Student: The target is the head-to-tail stopper from Micrococcales: MGSMRHRGGETVTLHPLIDGAEDAHGNPIEEWGPDVERKKCAIEPRVHEVDTELGRSAVIYGFNVYDTFDSPVAEKDEMTVRGVRCKVDGEIARWLNPFTGQPKGSVITLKRVDG

The starting nanobody is: QVQLVESGGGSVQAGGSLRLSCAASGNLDDVYVVGWFRQAPGKEREGVAALMLPIGSTYYADSVKGRFTVSLDNAKNTVYLQMNSLKPEDTALYYCAAATTFYLEGYLEEELYDYWGQGTQVTVSA

The predicted pose of the binder on its target:
Amino acid sequence: MGSMRHRGGETVTLHPLIDGAEDAHGNPIEEWGPDVERKKCAIEPRVHEVDTELGRSAVIYGFNVYDTFDSPVAEKDEMTVRGVRCKVDGEIARWLNPFTGQPKGSVITLKRVDG
Amino acid sequence: QVQLVESGGGSVQAGGSLRLSCAASGNLDDVYVVGWFRQAPGKEREGVAALMLPIGSTYYADSVKGRFTVSLDNAKNTVYLQMNSLKPEDTALYYCAAATTFYLEGYLEEELYDYWGQGTQVTVSA
Repeated sequence: MGSMRHRGGETVTLHPLIDGAEDAHGNPIEEWGPDVERKKCAIEPRVHEVDTELGRSAVIYGFNVYDTFDSPVAEKDEMTVRGVRCKVDGEIARWLNPFTGQPKGSVITLKRVDG
Repeated sequence: QVQLVESGGGSVQAGGSLRLSCAASGNLDDVYVVGWFRQAPGKEREGVAALMLPIGSTYYADSVKGRFTVSLDNAKNTVYLQMNSLKPEDTALYYCAAATTFYLEGYLEEELYDYWGQGTQVTVSA
């Protein structure tokens, strides 16, 4: 799976959501499993261009994370990228080469968590 | 090996449109980016547009933004460059290129690209 990885790559942190977690009384709760490191990921900032009096500027609102085709990240999970807590923004794309159909990686689209 | 064949070049009056085609063949398993480049006589080759295949993102040189559009027809293994509102400054030999190493930046820099077509001439008359 090295072809979707940046040379040298970055480590990002997966925060898995424990599905169906309940307290001792059976009430649903939000519980996070142990952190999982995803190594050798390629990272692309998601930016808005905004007009200013001096021209255009860029505002980072999230990241695209490029991981292996079989990445364990799920849509309800969160991730920390470059110190920024993010939530998965939409479905995780399993990238197939559009010419050949061969599995090549996954693209996890992330949006910063508010705050 | 990747082979790229450009077509669709020609002569057009300023303000006109042309669509270039880049037909891809060979071992396409590791193609991640398809780019369009151009070279005017006596000038360096410059990046014009690129399509990043993992998520379909497109990138354009400032000189062509809003006028040129890159797209893919995966049924035909063909990448198009739609060029609208053409100017004499767009006159050049246009190349299609393919990158087989994945990078997150530099999509308009020719050093990213491993395979190149022979080029198709676009001439825009004043």

Where is the site?

Tutor: It spans target strand residues A42, I43, E44, Y66, A93, W95, K104 and V107, and loop residues M4, H6, N97 to T100 and Q102. Numbering is sequential along each chain, without an antibody scheme. All structures and outcomes here come from computation, not experiment. The starting nanobody is the current lead, though the model cannot place it reliably.

Student: What does D29->H/Y32->R do in the nanobody's CDR1?

Tutor: Predicted binding is weaker. The loop loses an acid and gains a base, but neither version docks convincingly, so contacts offer no explanation.

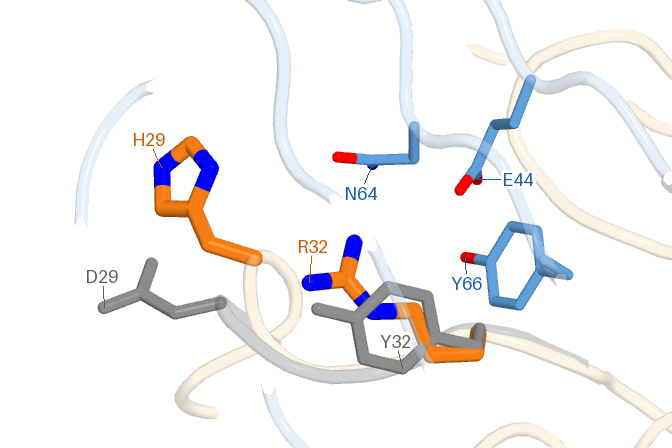
D29->H/Y32->R near target E44, N64 and Y66, with the old binder overlaid on the new pose, old side chains gray, new ones orange and target residues blue. The close-ups each come from a single predicted structure, whose polar contacts are dashed; some don't hold up in repeat predictions, and the text doesn't count them.

Student: And I55->R/L104->R, in CDR2 and CDR3?

Tutor: The calculation disfavors it. Two hydrophobic side chains become charged, and the placement stays uncertain.

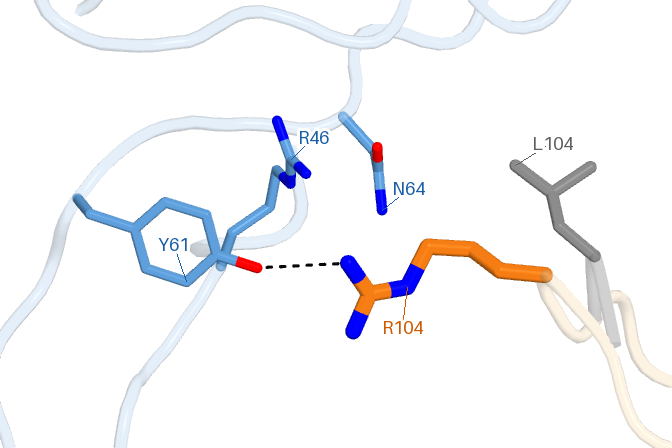
L104->R near target R46, Y61 and N64, with the old binder overlaid on the new pose.

Student: What about F102->Y in CDR3?

Tutor: It is a poorer predicted binder. The ring gains a hydroxyl, but there is no dependable complex in which to judge its fit.

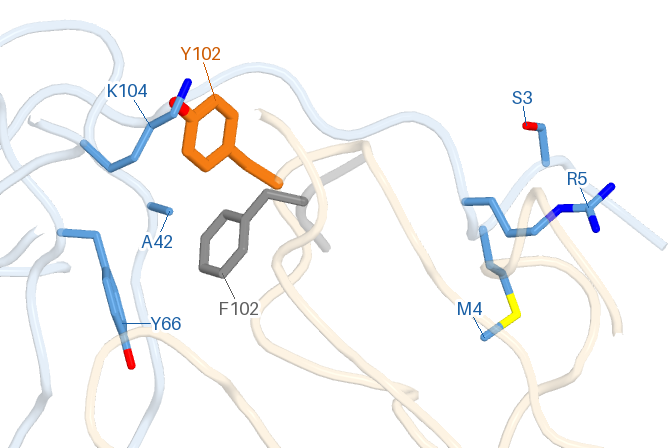
F102->Y near target M4, R5, A42 and Y66.

Student: How does D29->E/Y59->F fare?

Tutor: Predicted affinity falls. A longer acid in CDR1 and one hydroxyl fewer in CDR2 leave the docking unresolved.

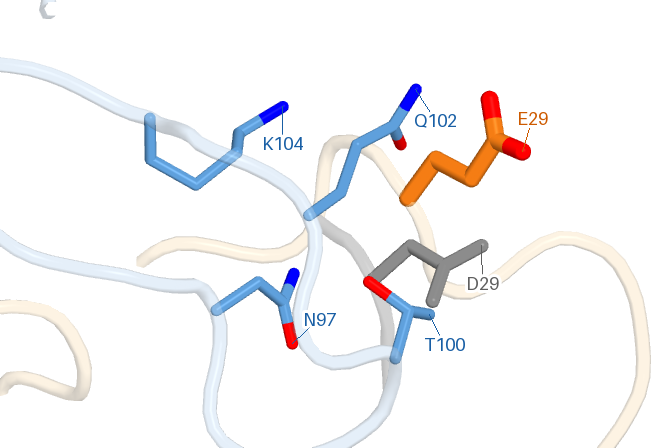
D29->E near target N97, T100, Q102 and K104.

Student: And D30->Y/F102->Y?

Tutor: This mutant is disfavored. With tyrosines in both CDR1 and CDR3, there are still no trustworthy contacts to interpret.

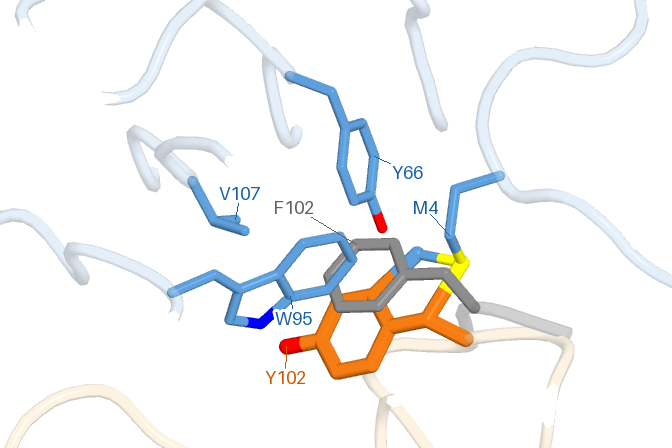
F102->Y near target M4, Y66, W95 and V107, with the old binder overlaid on the new pose.

Student: What of D29->S/I55->V?

Tutor: Predicted binding weakens. Both side chains shrink and a charge disappears, without the nanobody settling into place.

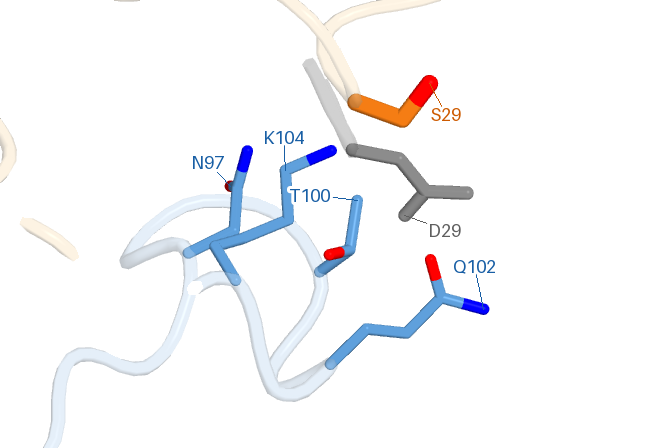
D29->S near target N97, T100, Q102 and K104.

Student: How about V31->Y in CDR1?

Tutor: Predicted affinity drops. The larger aromatic brings no defined binding mode, so the starting sequence remains the current lead.

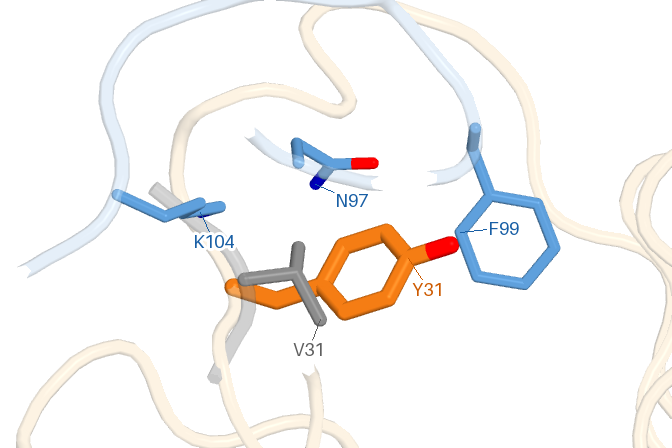
V31->Y near target N97, F99 and K104, with the old binder overlaid on the new pose.

Student: What happens with P54->V in CDR2?

Tutor: Predicted binding is stronger, and this becomes the current lead. The nanobody now has a credible pose, with V54 against target Y66 and W95. Valine's branched hydrocarbon plausibly suits those rings, and removing proline may also let the loop change shape.

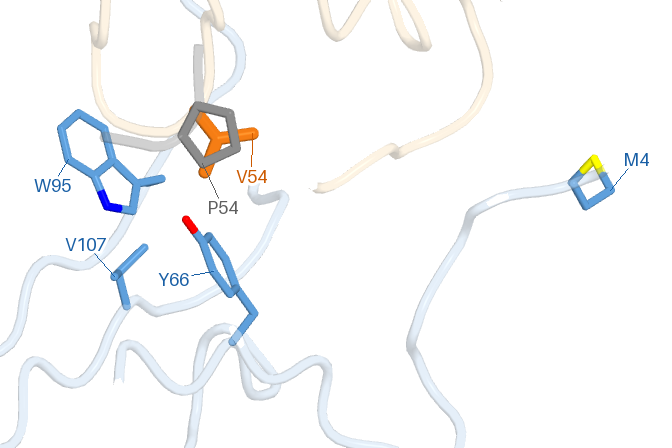
P54->V near target M4, Y66, W95 and V107.

Student: And M52->R/T101->S, in CDR2 and CDR3?

Tutor: The modelled interface improves, and both mutations carry forward. Binder M52 only grazes target Y66, whereas R52 lies against it and forms a hydrogen bond. S101 hydrogen-bonds to target R7, where threonine has no stable partner. Binder V54 and F102 also reach target M4, and F102 reaches R5, although binder E109 loses its salt bridge to R5 and D29 its packing against target T100. The new polar contacts may help, but neither mutation can take the credit alone.

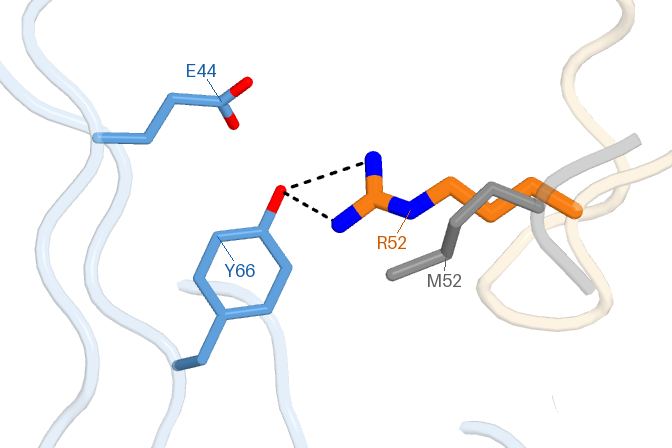
M52->R near target E44 and Y66.

Student: What does I55->V/F102->N do?

Tutor: Predicted affinity falls sharply. Binder I55 rests on target V107, and F102 on target M4, R5, A42 and Y66. Neither replacement holds a contact, and binder V54 loses target M4 too. Valine is probably too short, and asparagine too small and polar to cover that surface.

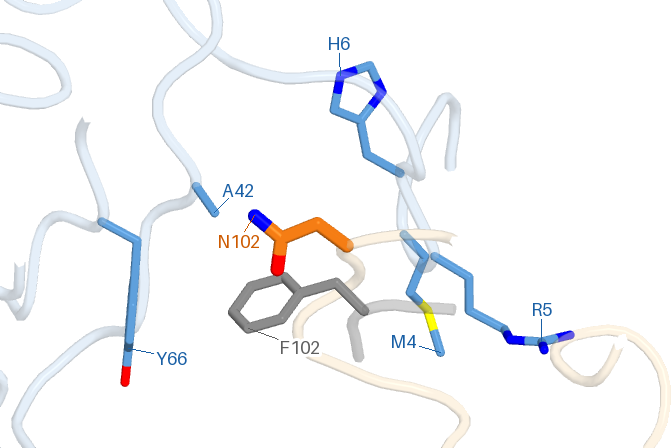
F102->N near target M4, R5, H6, A42 and Y66.

Student: And L53->F/I55->L, both in CDR2?

Tutor: This is a better predicted binder and becomes the current lead. Binder F53 keeps leucine's contacts with target P98 and F99 and adds W95, while L55 still meets target V107. Framework A24 gains target F99, though binder V54, N74 and F102 lose target M4, P98 and R5, respectively. A broad ring bridging the target's aromatics is a plausible reason, although the two mutations are not separated.

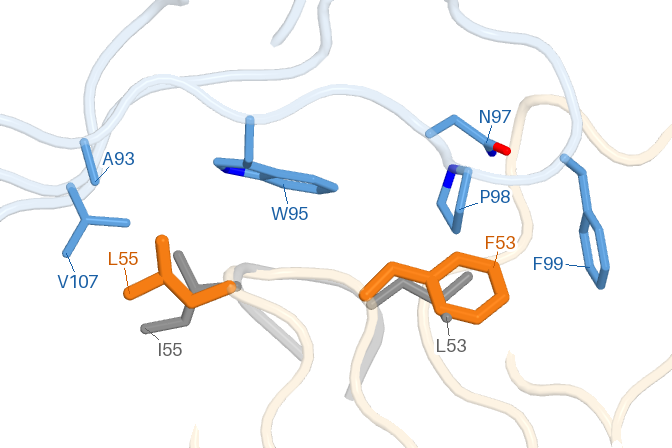
L53->F/I55->L near target W95, P98, F99 and V107.

Student: What about L28->Y/D29->M/Y32->M in CDR1?

Tutor: Predicted binding is far weaker, and the pose is no longer reliable. In the current lead, binder L28 touches target F99 and makes a backbone hydrogen bond to N97. D29 has backbone hydrogen bonds to target N97 and K104 and also bonds to T100, while Y32 lies against target M4, W95 and K104. The new side chains may disturb the loop shape behind this network, but no single culprit is identifiable.

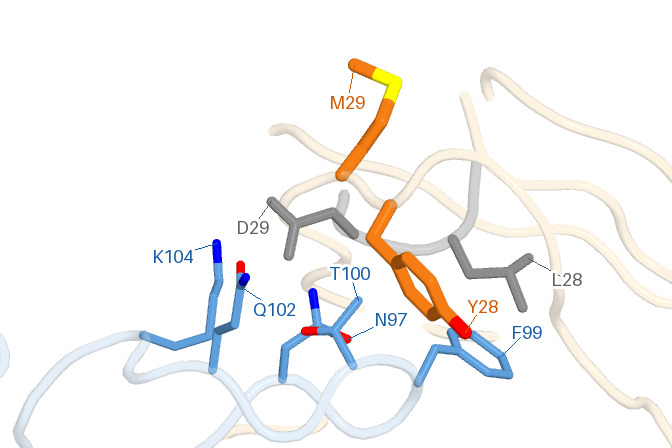
D29->M and L28->Y near target N97, F99, T100, Q102 and K104.

Student: How does V34->I/L55->V compare?

Tutor: The modelled interface deteriorates. In CDR1, V34 sits against target F99, which I34 only brushes. V55 trades leucine's firm contact with target V107 for glancing ones with A93, W95 and V107, and binder R52 stops packing against target Y66. Again, valine at 55 seems short of reach.

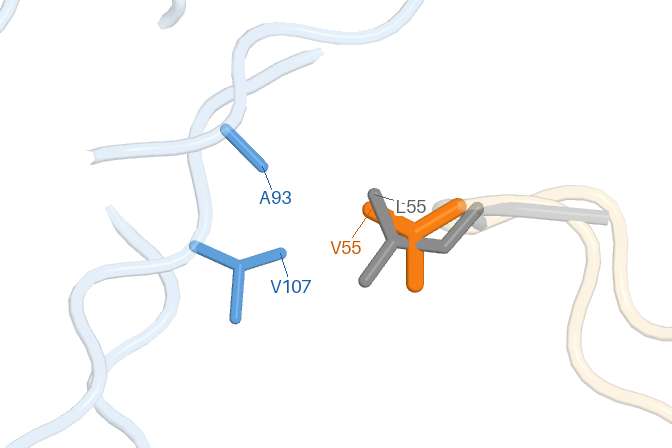
L55->V near target A93 and V107.

Student: And V54->G/F102->L?

Tutor: It is strongly disfavored by the calculation. Without a side chain, binder position 54 loses target Y66 and scarcely meets W95. L102 keeps Y66 but gives up phenylalanine's contacts with target M4, H6 and A42. Binder R52 shifts from Y66 to a salt bridge with target E44, and N74 regains target P98, which apparently cannot offset the lost hydrophobic surface.

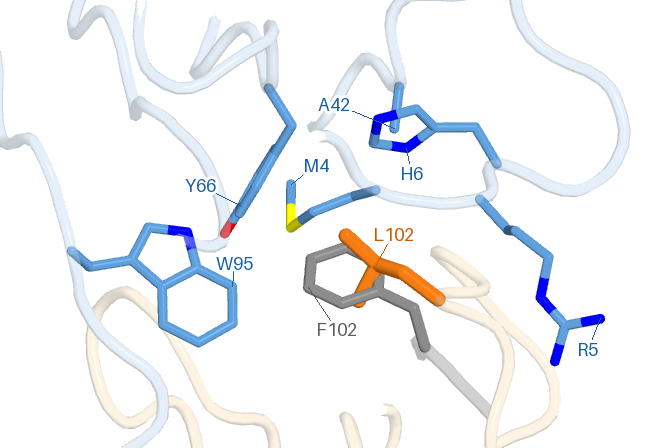
F102->L near target M4, H6, A42 and Y66.

Student: What comes of V34->I/V54->A/S101->T?

Tutor: Predicted affinity falls. Binder I34 keeps target F99 here, and position 101 has no lasting contact with either residue. A54 retains target W95 but loses Y66, a likely cost of its smaller size. The R52 salt bridge and N74 contact reappear, and binder Y103 meets target R5, yet the mutant still trails.

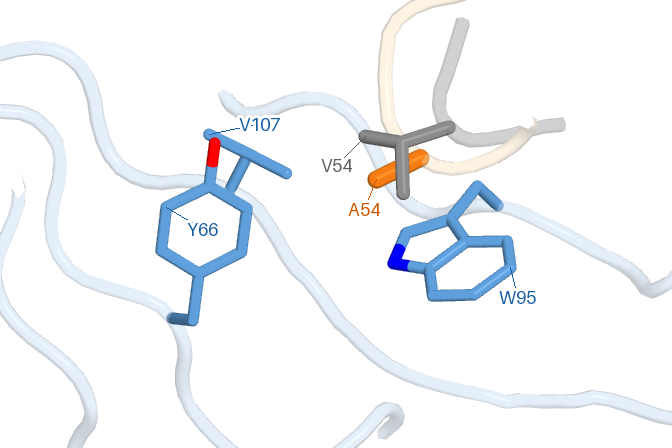
V54->A near target Y66, W95 and V107.

Student: And Y32->N/V54->N?

Tutor: This is a much poorer predicted binder. Binder N32 loses target M4 and only skims W95 and K104. N54 still touches target Y66 and W95, but a polar amide probably suits those rings less well than valine. Binder R52 again swaps target Y66 for E44, and N74 meets target P98.

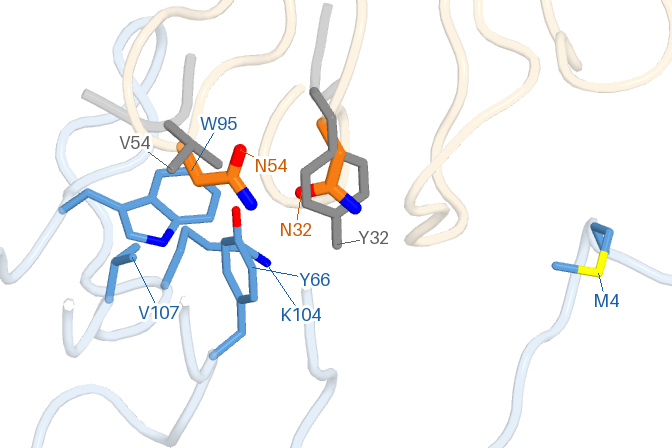
V54->N and Y32->N near target M4, Y66, W95 and K104.

Student: What about L55->M/L104->K?

Tutor: The modelled interface deteriorates badly, and the pose moves. Binder M55 keeps target V107, but K104 leaves leucine's place against target E44 and Y66 and touches M4 instead. Binder Y103 gains a hydrogen bond to the backbone of target H6, and R52 and N74 change partners as in the previous mutant. The lysine forms no salt bridge with target E44, suggesting that nonpolar packing matters more here than opposite charge.

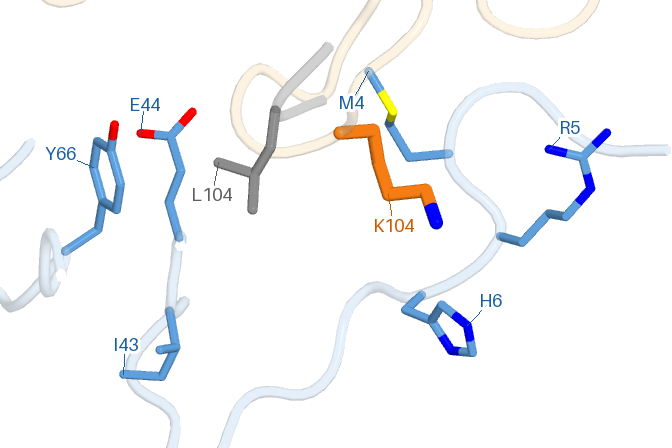
L104->K near target M4, H6, E44 and Y66.

Student: And V33->T/G56->L/L112->N, one in each CDR?

Tutor: The calculation favors it, making it the current lead. Binder L56 rests against target P98, where glycine has no steady contact. Position 33 stays out of contact, and N112 newly grazes target M4. Binder V31 loses its packing against target F99, and R52 against Y66. Leucine covering the proline ring is the most visible gain, but its effect is not isolated.

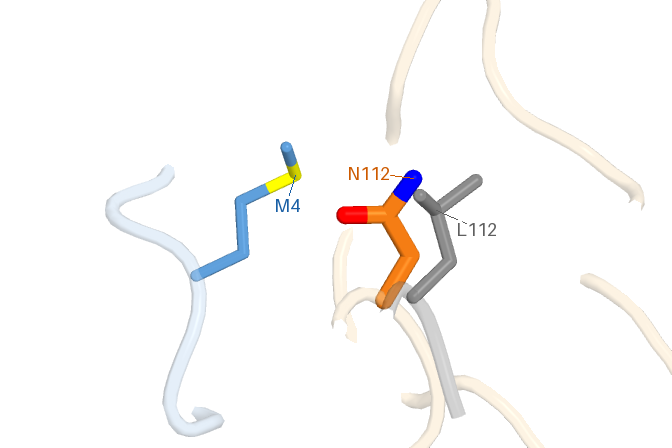
L112->N near target M4.

Student: Which design comes out best overall?

Tutor: That last mutant, with a confidently modelled interface and far stronger predicted binding than the start. It carries V33->T/M52->R/L53->F/P54->V/I55->L/G56->L/T101->S/L112->N: QVQLVESGGGSVQAGGSLRLSCAASGNLDDVYTVGWFRQAPGKEREGVAALRFVLLSTYYADSVKGRFTVSLDNAKNTVYLQMNSLKPEDTALYYCAAATSFYLEGYLEEENYDYWGQGTQVTVSA

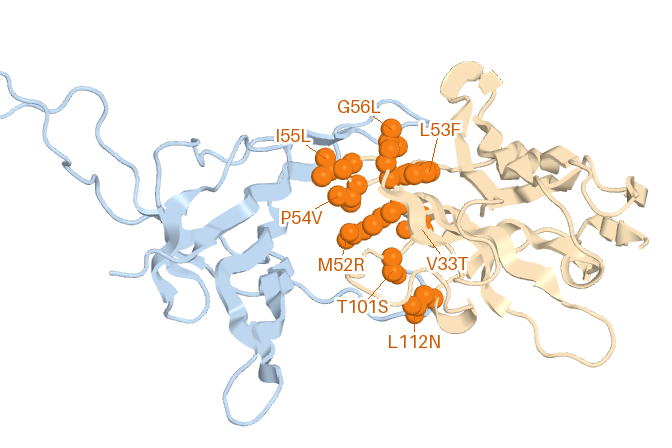
The final complex, with the target pale blue, the binder pale orange and side chains that differ from the start as orange spheres.

Student: So what does this target want from a binder?

Tutor: The predictions favor broad hydrophobic coverage. In CDR2, that means an aromatic at 53 against target W95 and N97 to F99, valine at 54 against Y66 and W95, and leucines at 55 and 56 against V107 and P98. In CDR3, binder F102 and L104 cover target A42 and Y66, and Y103 meets M4. Binder A24, L28, V34, L72, N77 and V79 surround target F99.

CDR1 supplies the polar contacts: backbone hydrogen bonds from binder L28, D29 and V31 to target N97, and a salt bridge from D30 to target K104, against which the binder's Y32 ring also lies. Binder R52 and S101 lose their earlier contacts, so the case for them is weaker.

The predictions argue against smaller or polar residues at binder 32, 54 and 102, valine at 55, a positive charge at 104, and replacing several CDR1 contact residues at once. Most of that evidence comes from combined mutations, and only P54->V shows a predicted gain on its own.